Substitutions in a minibinder against a laccase domain-containing protein

The target is the laccase domain-containing protein of Helicobacter bilis.

Target sequence: MSMVADCNPILVYAKSQNVFAVLHAGRLGVCSKILTHALMLFMRDYGVKTQDICIFIGASIRKCCYKIDKNLALKLIQEFGEKYVICENNSYKFDMIGLLCDEIESFDISLSQVEIYPNCSCCDESYFSYRKENVTGRFGLFANLCD

Starting binder sequence: GYFLLVQFAGNGNFVVDIVEVEDDRLRFKSQKAFSLDPEELELEEEEEDPVLYAFPVDEELTEEELLELARELAREYRRSSSSPGSFLIIRDPN

Predicted complex (target, then binder):
């Protein structure tokens, strides 16, 4: 396990209003729509039009590595549907990027306005080289949600 | 212009994503990784949660400038703590 648990670093920028936001969206933040809150703030409080929004999603654990237990998988399927839960060989994995992308498109923001760092942080050796390989699940994200 | 998206893990490890602003879009350009001496930084234990910063800059920073930015952020981390999942909006005045 790497130091980069289930957090997605997200940058939202609108040049037209010269405003940007930085989000650290873990699983609970993704599921509770923290990105939607940022987008609504841009549109409601800064008058940003959807075509003027651009988004960068940085390195995070991706669906190839992000295992979840069966109870969580069932809850996610019930809330968001089967699309984001991948069942392989009696294991379940969660596609946070897929959920984020569909969330973005629900605002009529084209994915051409989104840049996604392509590599899984769990698979990327550059993220492992600084932590002695024993840093797993360290972002105990349940206790670190921003409230 | 560029954004520097900086992640600091508290153990002296920094990852900086250099994100270019081009044609009103964000484009990933490159990533740099640094390891600062934990003894110099007086880190108490292994890192907890990473801290995320974003900086708009007009020009690419040199590696030396990025390293100095990393040192400055490490000093700020010691003076205060920040939680993962923090929501920050910075309006850049014209």

Every structure described here, and every gain, loss or lack of change in binding, is computed rather than measured.

The first mutant introduces Leu26→Met and Ala54→Tyr into the starting binder, the initial reference. Leu26 lies against target Leu11, Tyr13, Cys54, Ile55 and Phe56, and Ala54 against target Val22. In comparison to the reference, the mutant shows a large loss of predicted affinity. Met26 gives up target Tyr13, Tyr54 finds no lasting partner, and the binder shifts. The tyrosine may be too bulky for this strand position, although either substitution could be responsible.

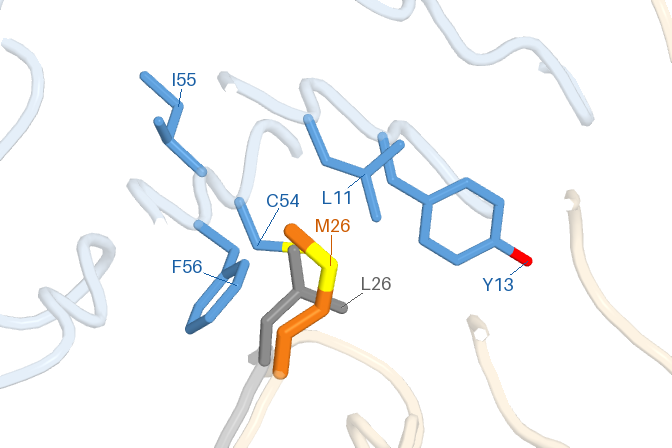
Leu26→Met, with the old side chain in gray, the new in orange, and target Leu11, Tyr13, Cys54, Ile55 and Phe56 in blue. Throughout, dashed lines are the polar contacts of just the one model drawn; a bond that most other predictions lack is treated as absent in the text.

Leu5→Phe alters a strand residue touching target Phe56, and Glu46→Asp a loop residue without stable contacts. Together they leave predicted binding essentially unchanged. Phe5 additionally reaches target Pro9, Ile10, Leu11 and Val22, but the binder moves and its Arg25 loses a hydrogen bond, possibly cancelling the benefit.

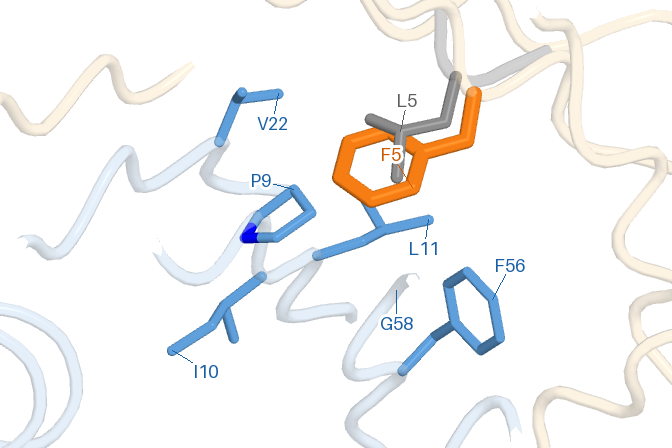
Leu5→Phe among target Pro9, Ile10, Leu11, Val22 and Phe56.

In the mutant Asn13→His, Asp24→Glu, the original asparagine has no stable contact and the aspartate grazes target Lys15 and Cys54. This binder is predicted to match the reference. His13 meets target Phe128 and Glu24 rests on target Lys15, but repulsion from nearby target Asp52 may offset these additions.

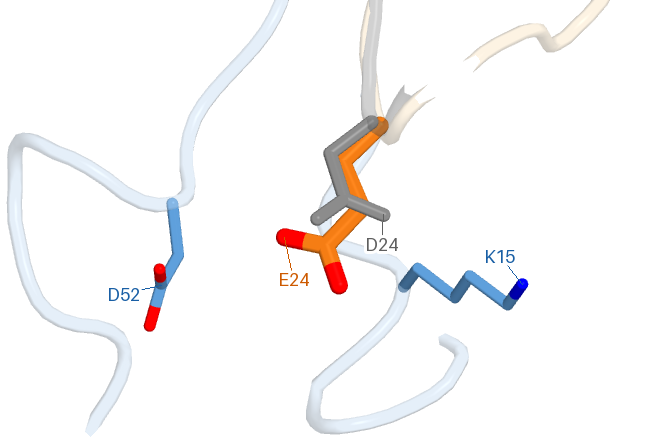
Asp24→Glu with target Lys15 and Asp52.

Gln31→Met replaces a strand residue hydrogen-bonded to target Tyr127, and Ser86→Asp a loop residue that skims target His24. Relative to the reference, the mutant gains predicted affinity, and both substitutions are carried forward. Met31 contacts target Tyr117, while Asp86 settles against target Ala25 and hydrogen-bonds to the backbone of target Gly26 and Gly29. Backbone amides suit a carboxylate, which plausibly helps, though neither substitution is tested alone.

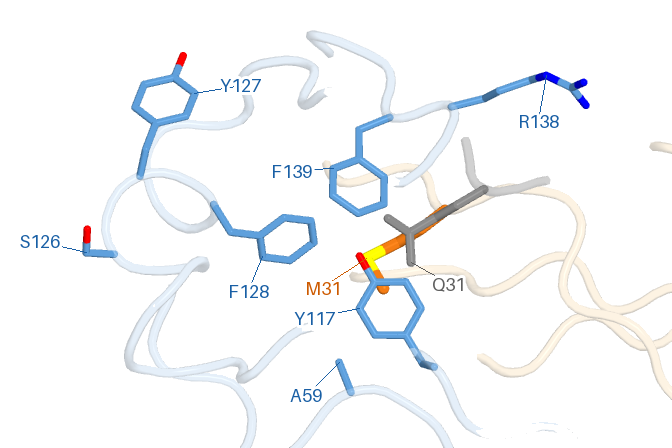
Gln31→Met near target Tyr117, Tyr127 and Phe128.

Arg25→Phe is paired with Ala54→Glu. Arg25 hydrogen-bonds to the backbone of target Ser112 and touches target Gln113; Ala54 faces target Val22. The pair greatly weakens modelled binding. Phe25 retains only the Gln113 contact, and Glu54 disengages. Both replacements of Ala54 thus accompany large losses, suggesting that this hydrophobic site has little tolerance for bulk or charge.

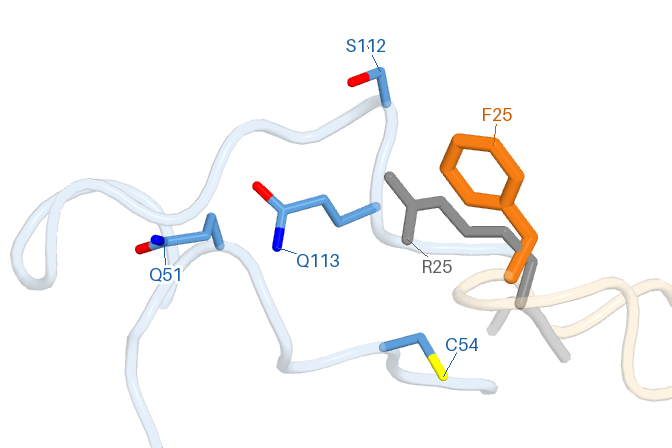
Arg25→Phe beside target Ser112 and Gln113.

Lys32→Leu and Leu52→Val change strand residues, the first just reaching target Phe139 and the second covering target Pro9, Val22 and His24. The mutant is expected to underperform the reference. Leu32 picks up target Leu141, but Val52 loses His24, so the shorter side chain probably fails to span the patch.

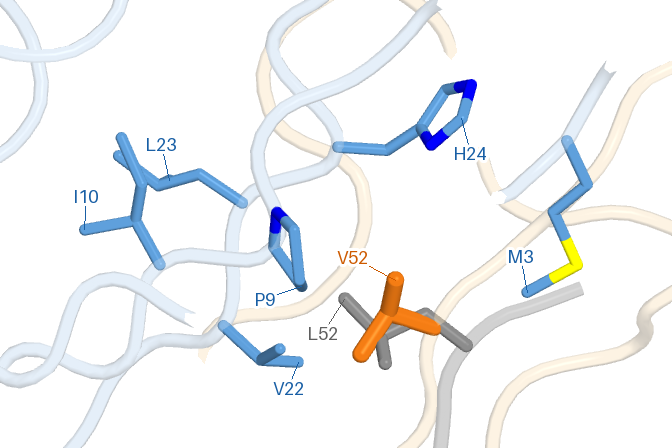
Leu52→Val with target Pro9, Val22 and His24.

Asp17→Thr and Phe87→Asn affect residues lying on target Phe56 and His24, respectively, with Phe87 also bonded to His24 through the backbone. Compared with the reference, the mutant loses predicted affinity. Both new residues keep these partners, so the contacts do not explain the loss, although an aromatic ring may cover the histidine better than a small amide.

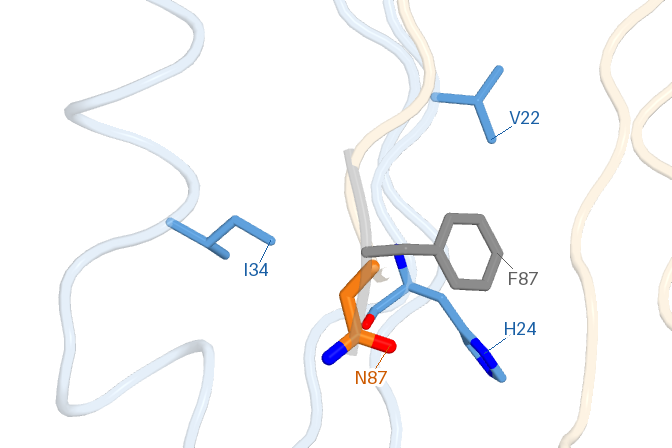
Phe87→Asn near target Val22, His24 and Ile34.

Phe87→Tyr, at the same site against target His24, comes with Asp92→Arg, where the aspartate only brushes target Asn18. The substitutions strengthen predicted binding, and this mutant becomes the reference. Tyr87 preserves the existing contacts, while Arg92 hydrogen-bonds to the backbone of target Gln17 and Asn18 and leans on target Tyr46. Binder Asp49 and Asp86 also acquire hydrogen bonds to His24. Arginine's reach and this polar network may both contribute.

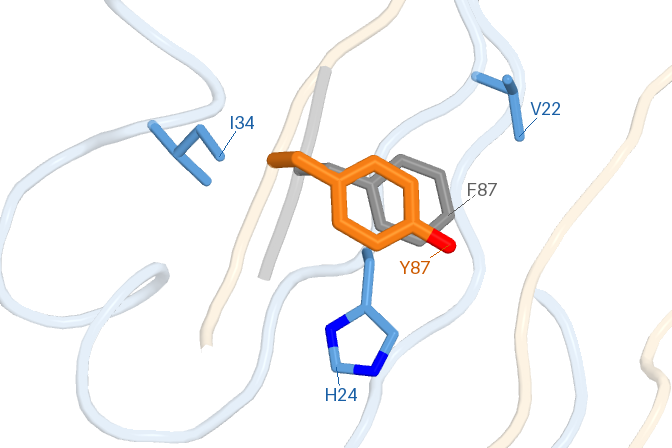
Phe87→Tyr near target Val22, His24 and Ile34.

Arg25→Val and Leu52→Gly shorten the side chains that meet target Ser112 and Gln113, and target Pro9, Val22 and His24, respectively. In the predictions, this binder underperforms the reference. Val25 makes only glancing contact, Gly52 has no lasting partner, and binder Ala54 leaves target Val22. Lost hydrophobic packing is a likely cause, and glycine may also destabilize the strand.

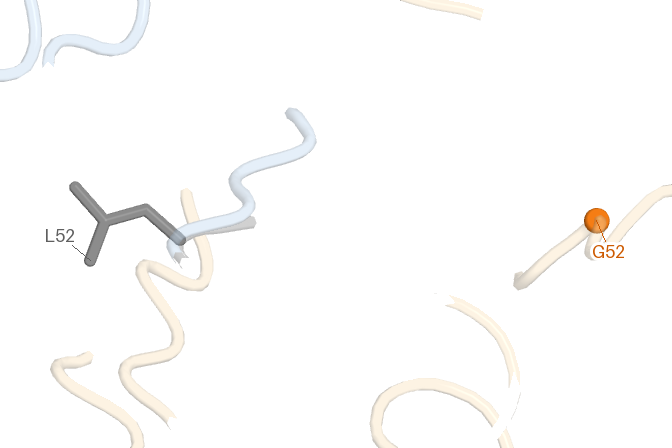
Leu52→Gly, with the old binder superimposed on the new pose and no target residue close enough to draw.

Leu88→Ile and Pro93→Ile lie in the binder's C-terminal strand, where Leu88 contacts target Leu23, Ile34, His37 and Ala38, and Pro93 contacts target Asn18 and Phe20. Against the reference, the mutant shows a computed gain in affinity, and both substitutions are retained. Ile88 keeps the same partners, whereas Ile93 adds target Tyr13 and a backbone hydrogen bond with Asn18. Unlike proline, isoleucine has a backbone NH and favors strands, so it may extend the pairing with the target.

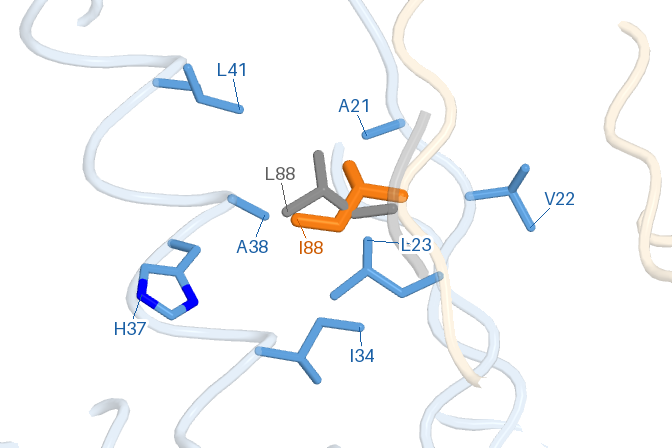
Leu88→Ile among target Leu23, Ile34, His37 and Ala38.

Pro50→Gln is combined with Arg91→Gly. Pro50, in a loop, touches target Met3 and Val4 and bonds through its backbone to target His24; Arg91 rests on target Phe20 and pairs with its backbone. The combination weakens predicted binding. Gln50 keeps only Val4, and Gly91 only the backbone bond, suggesting that reduced packing at either site is costly.

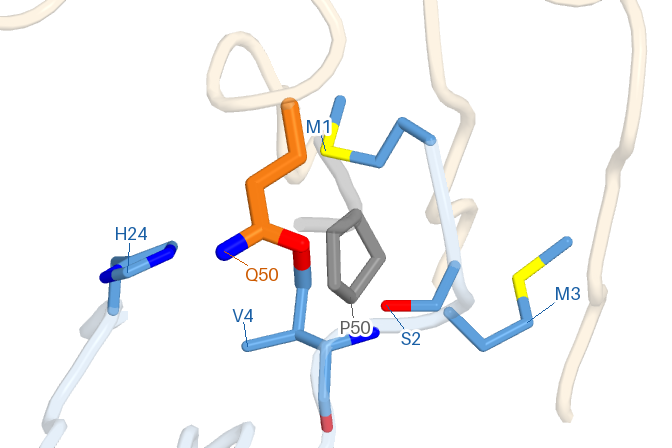
Pro50→Gln with target Met3, Val4 and His24.

Ala9→Asp and Ala33→Arg put charges on a loop residue bordering target Met3 and a strand residue contacting target Phe128. The mutant roughly matches the reference in modelled affinity. Asp9 meets Met3 more fully, while Arg33 trades Phe128 for marginal contacts, perhaps because these peripheral sites let charges remain solvated.

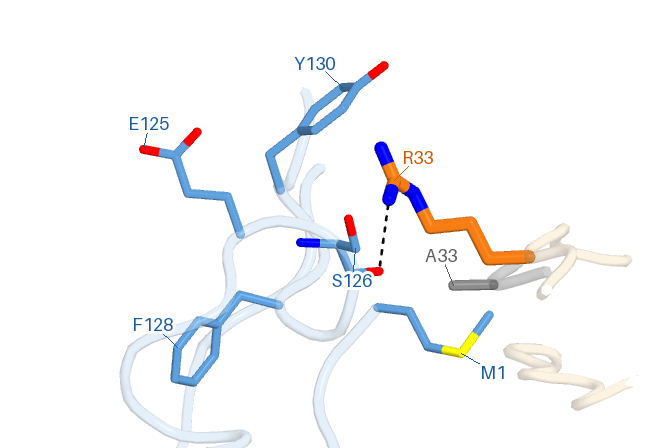
Ala33→Arg near target Met1, Glu125, Ser126, Phe128 and Tyr130.

Arg25→Val returns alongside Glu47→Met; the original residues hydrogen-bond to the target backbone at Ser112 and Met3, respectively. In comparison to the reference, predicted affinity shows no appreciable change. Both bonds disappear, but Met47 still touches Met3, and binder Arg27 forms a possibly compensating salt bridge with target Glu115. This tolerance points toward Ala54→Glu and Leu52→Gly as the main liabilities in the earlier Arg25 mutants.

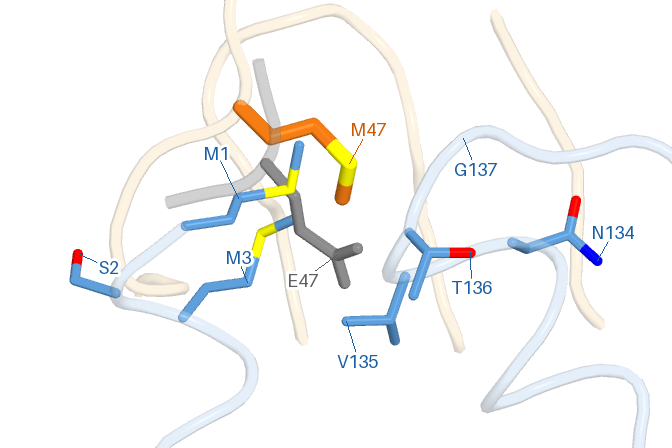
Glu47→Met near target Met1, Ser2, Met3 and Thr136.

Arg91→Phe and Ile93→Val alter strand residues that both touch target Phe20, with Ile93 also meeting target Tyr13 and Asn18. They sharply weaken computed binding. The backbone bonds survive and Phe91 still touches Phe20, but Val93 misses Tyr13 and binder Ile90 loses target Ala21. These modest differences do not fully explain so large a drop.

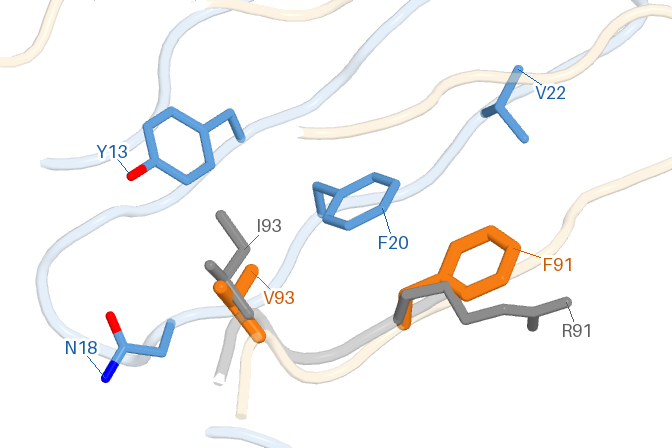
Ile93→Val and Arg91→Phe with target Tyr13, Asn18, Phe20 and Val22.

Asp37→Glu changes a loop residue that grazes target Asn134, and Tyr87→Gln the ring lying on target His24. This binder is predicted to fall short of the reference. Glu37 has no stable partner, and Gln87 keeps its backbone bond but no longer packs against His24. Binder Asp49 and Asp86 lose their bonds to that histidine, suggesting that the ring helps organize the site.

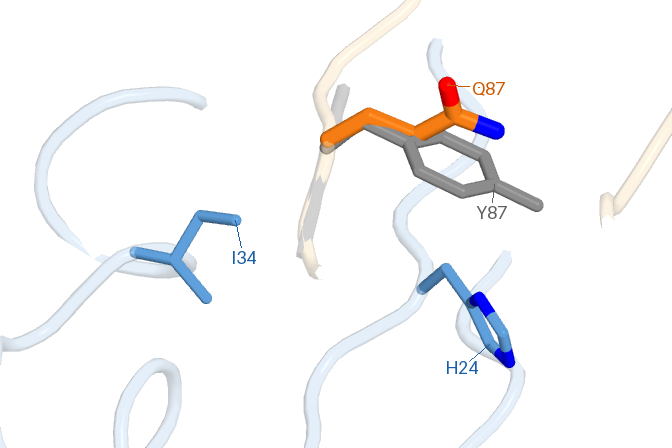
Tyr87→Gln beside target His24 and Ile34.

Phe14→Tyr, at a strand position without lasting contacts, accompanies Val21→Ser, which faces target Tyr13. Relative to the reference, the mutant loses modelled affinity. Tyr14 just reaches target Met3, Ser21 still meets Tyr13, and binder Asp49 loses its bond to target His24. A small polar side chain may suit Tyr13 less well than valine does.

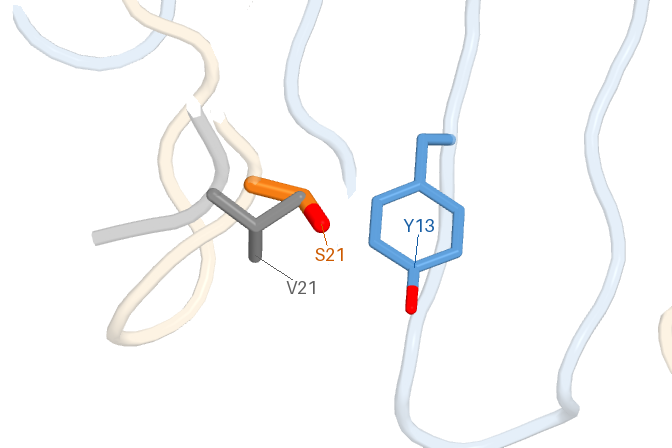
Val21→Ser beside target Tyr13.

Arg71→Phe replaces a helix residue hydrogen-bonded to the backbone of target Gly137, while Tyr87→Phe restores the original ring against target His24. The pair weakens predicted binding. Phe87 retains the tyrosine's contacts, but Phe71 disengages. The lost arginine bond is a plausible cause, though the missing hydroxyl may also matter.

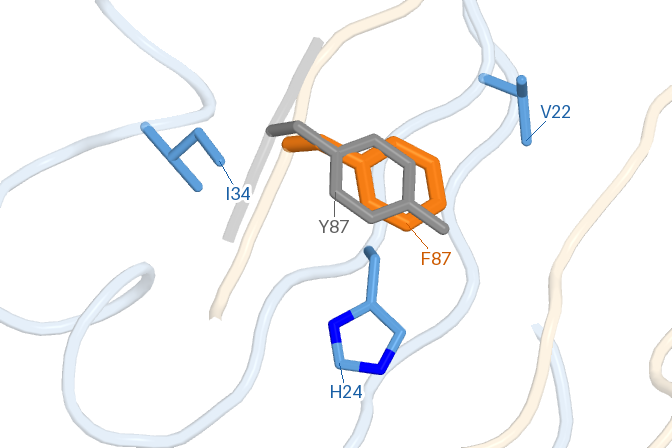
Tyr87→Phe near target Val22, His24 and Ile34.

The best design carries Gln31→Met, Ser86→Asp, Phe87→Tyr, Leu88→Ile, Asp92→Arg and Pro93→Ile. It is predicted to bind far better than the starting binder, with a confidently modelled interface.

Final binder sequence: GYFLLVQFAGNGNFVVDIVEVEDDRLRFKSMKAFSLDPEELELEEEEEDPVLYAFPVDEELTEEELLELARELAREYRRSSSSPGDYIIIRRIN

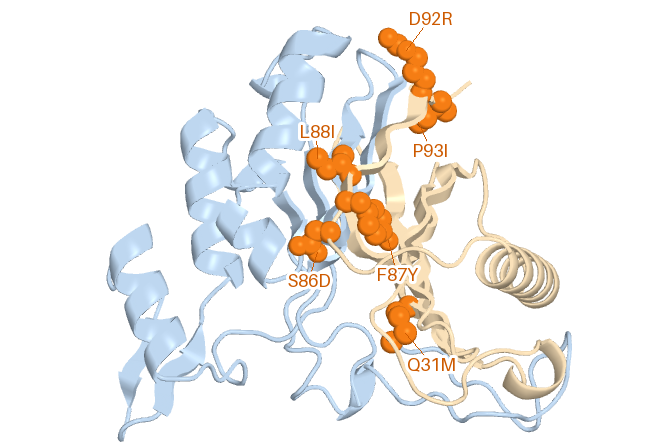
The final complex, with the target in pale blue, the binder in pale orange, and side chains that differ from the start as orange spheres.

The predictions favor a binder whose strand at positions 87 to 93 pairs with the target backbone from Asn18 to His24. Along it they prefer an aromatic ring at 87, aliphatic side chains at 88 and 90, arginine at 91 and 92, and isoleucine at 93, supported by binder Asp86 and Arg71 bonding to target loop backbones. Hydrophobic binder residues Phe3, Val21, Leu26 and Phe28 cover the surface around target Leu11, Tyr13 and Phe56, while Leu52 and a small Ala54 fit against target Val22. Binder positions 9, 25, 33 and 47 appear more permissive. Although paired substitutions leave individual effects uncertain, the predictions disfavor bulk or charge at 54, shorter side chains at 52 or 93, glycine in the contacting strands, and small polar replacements at 21 or 87.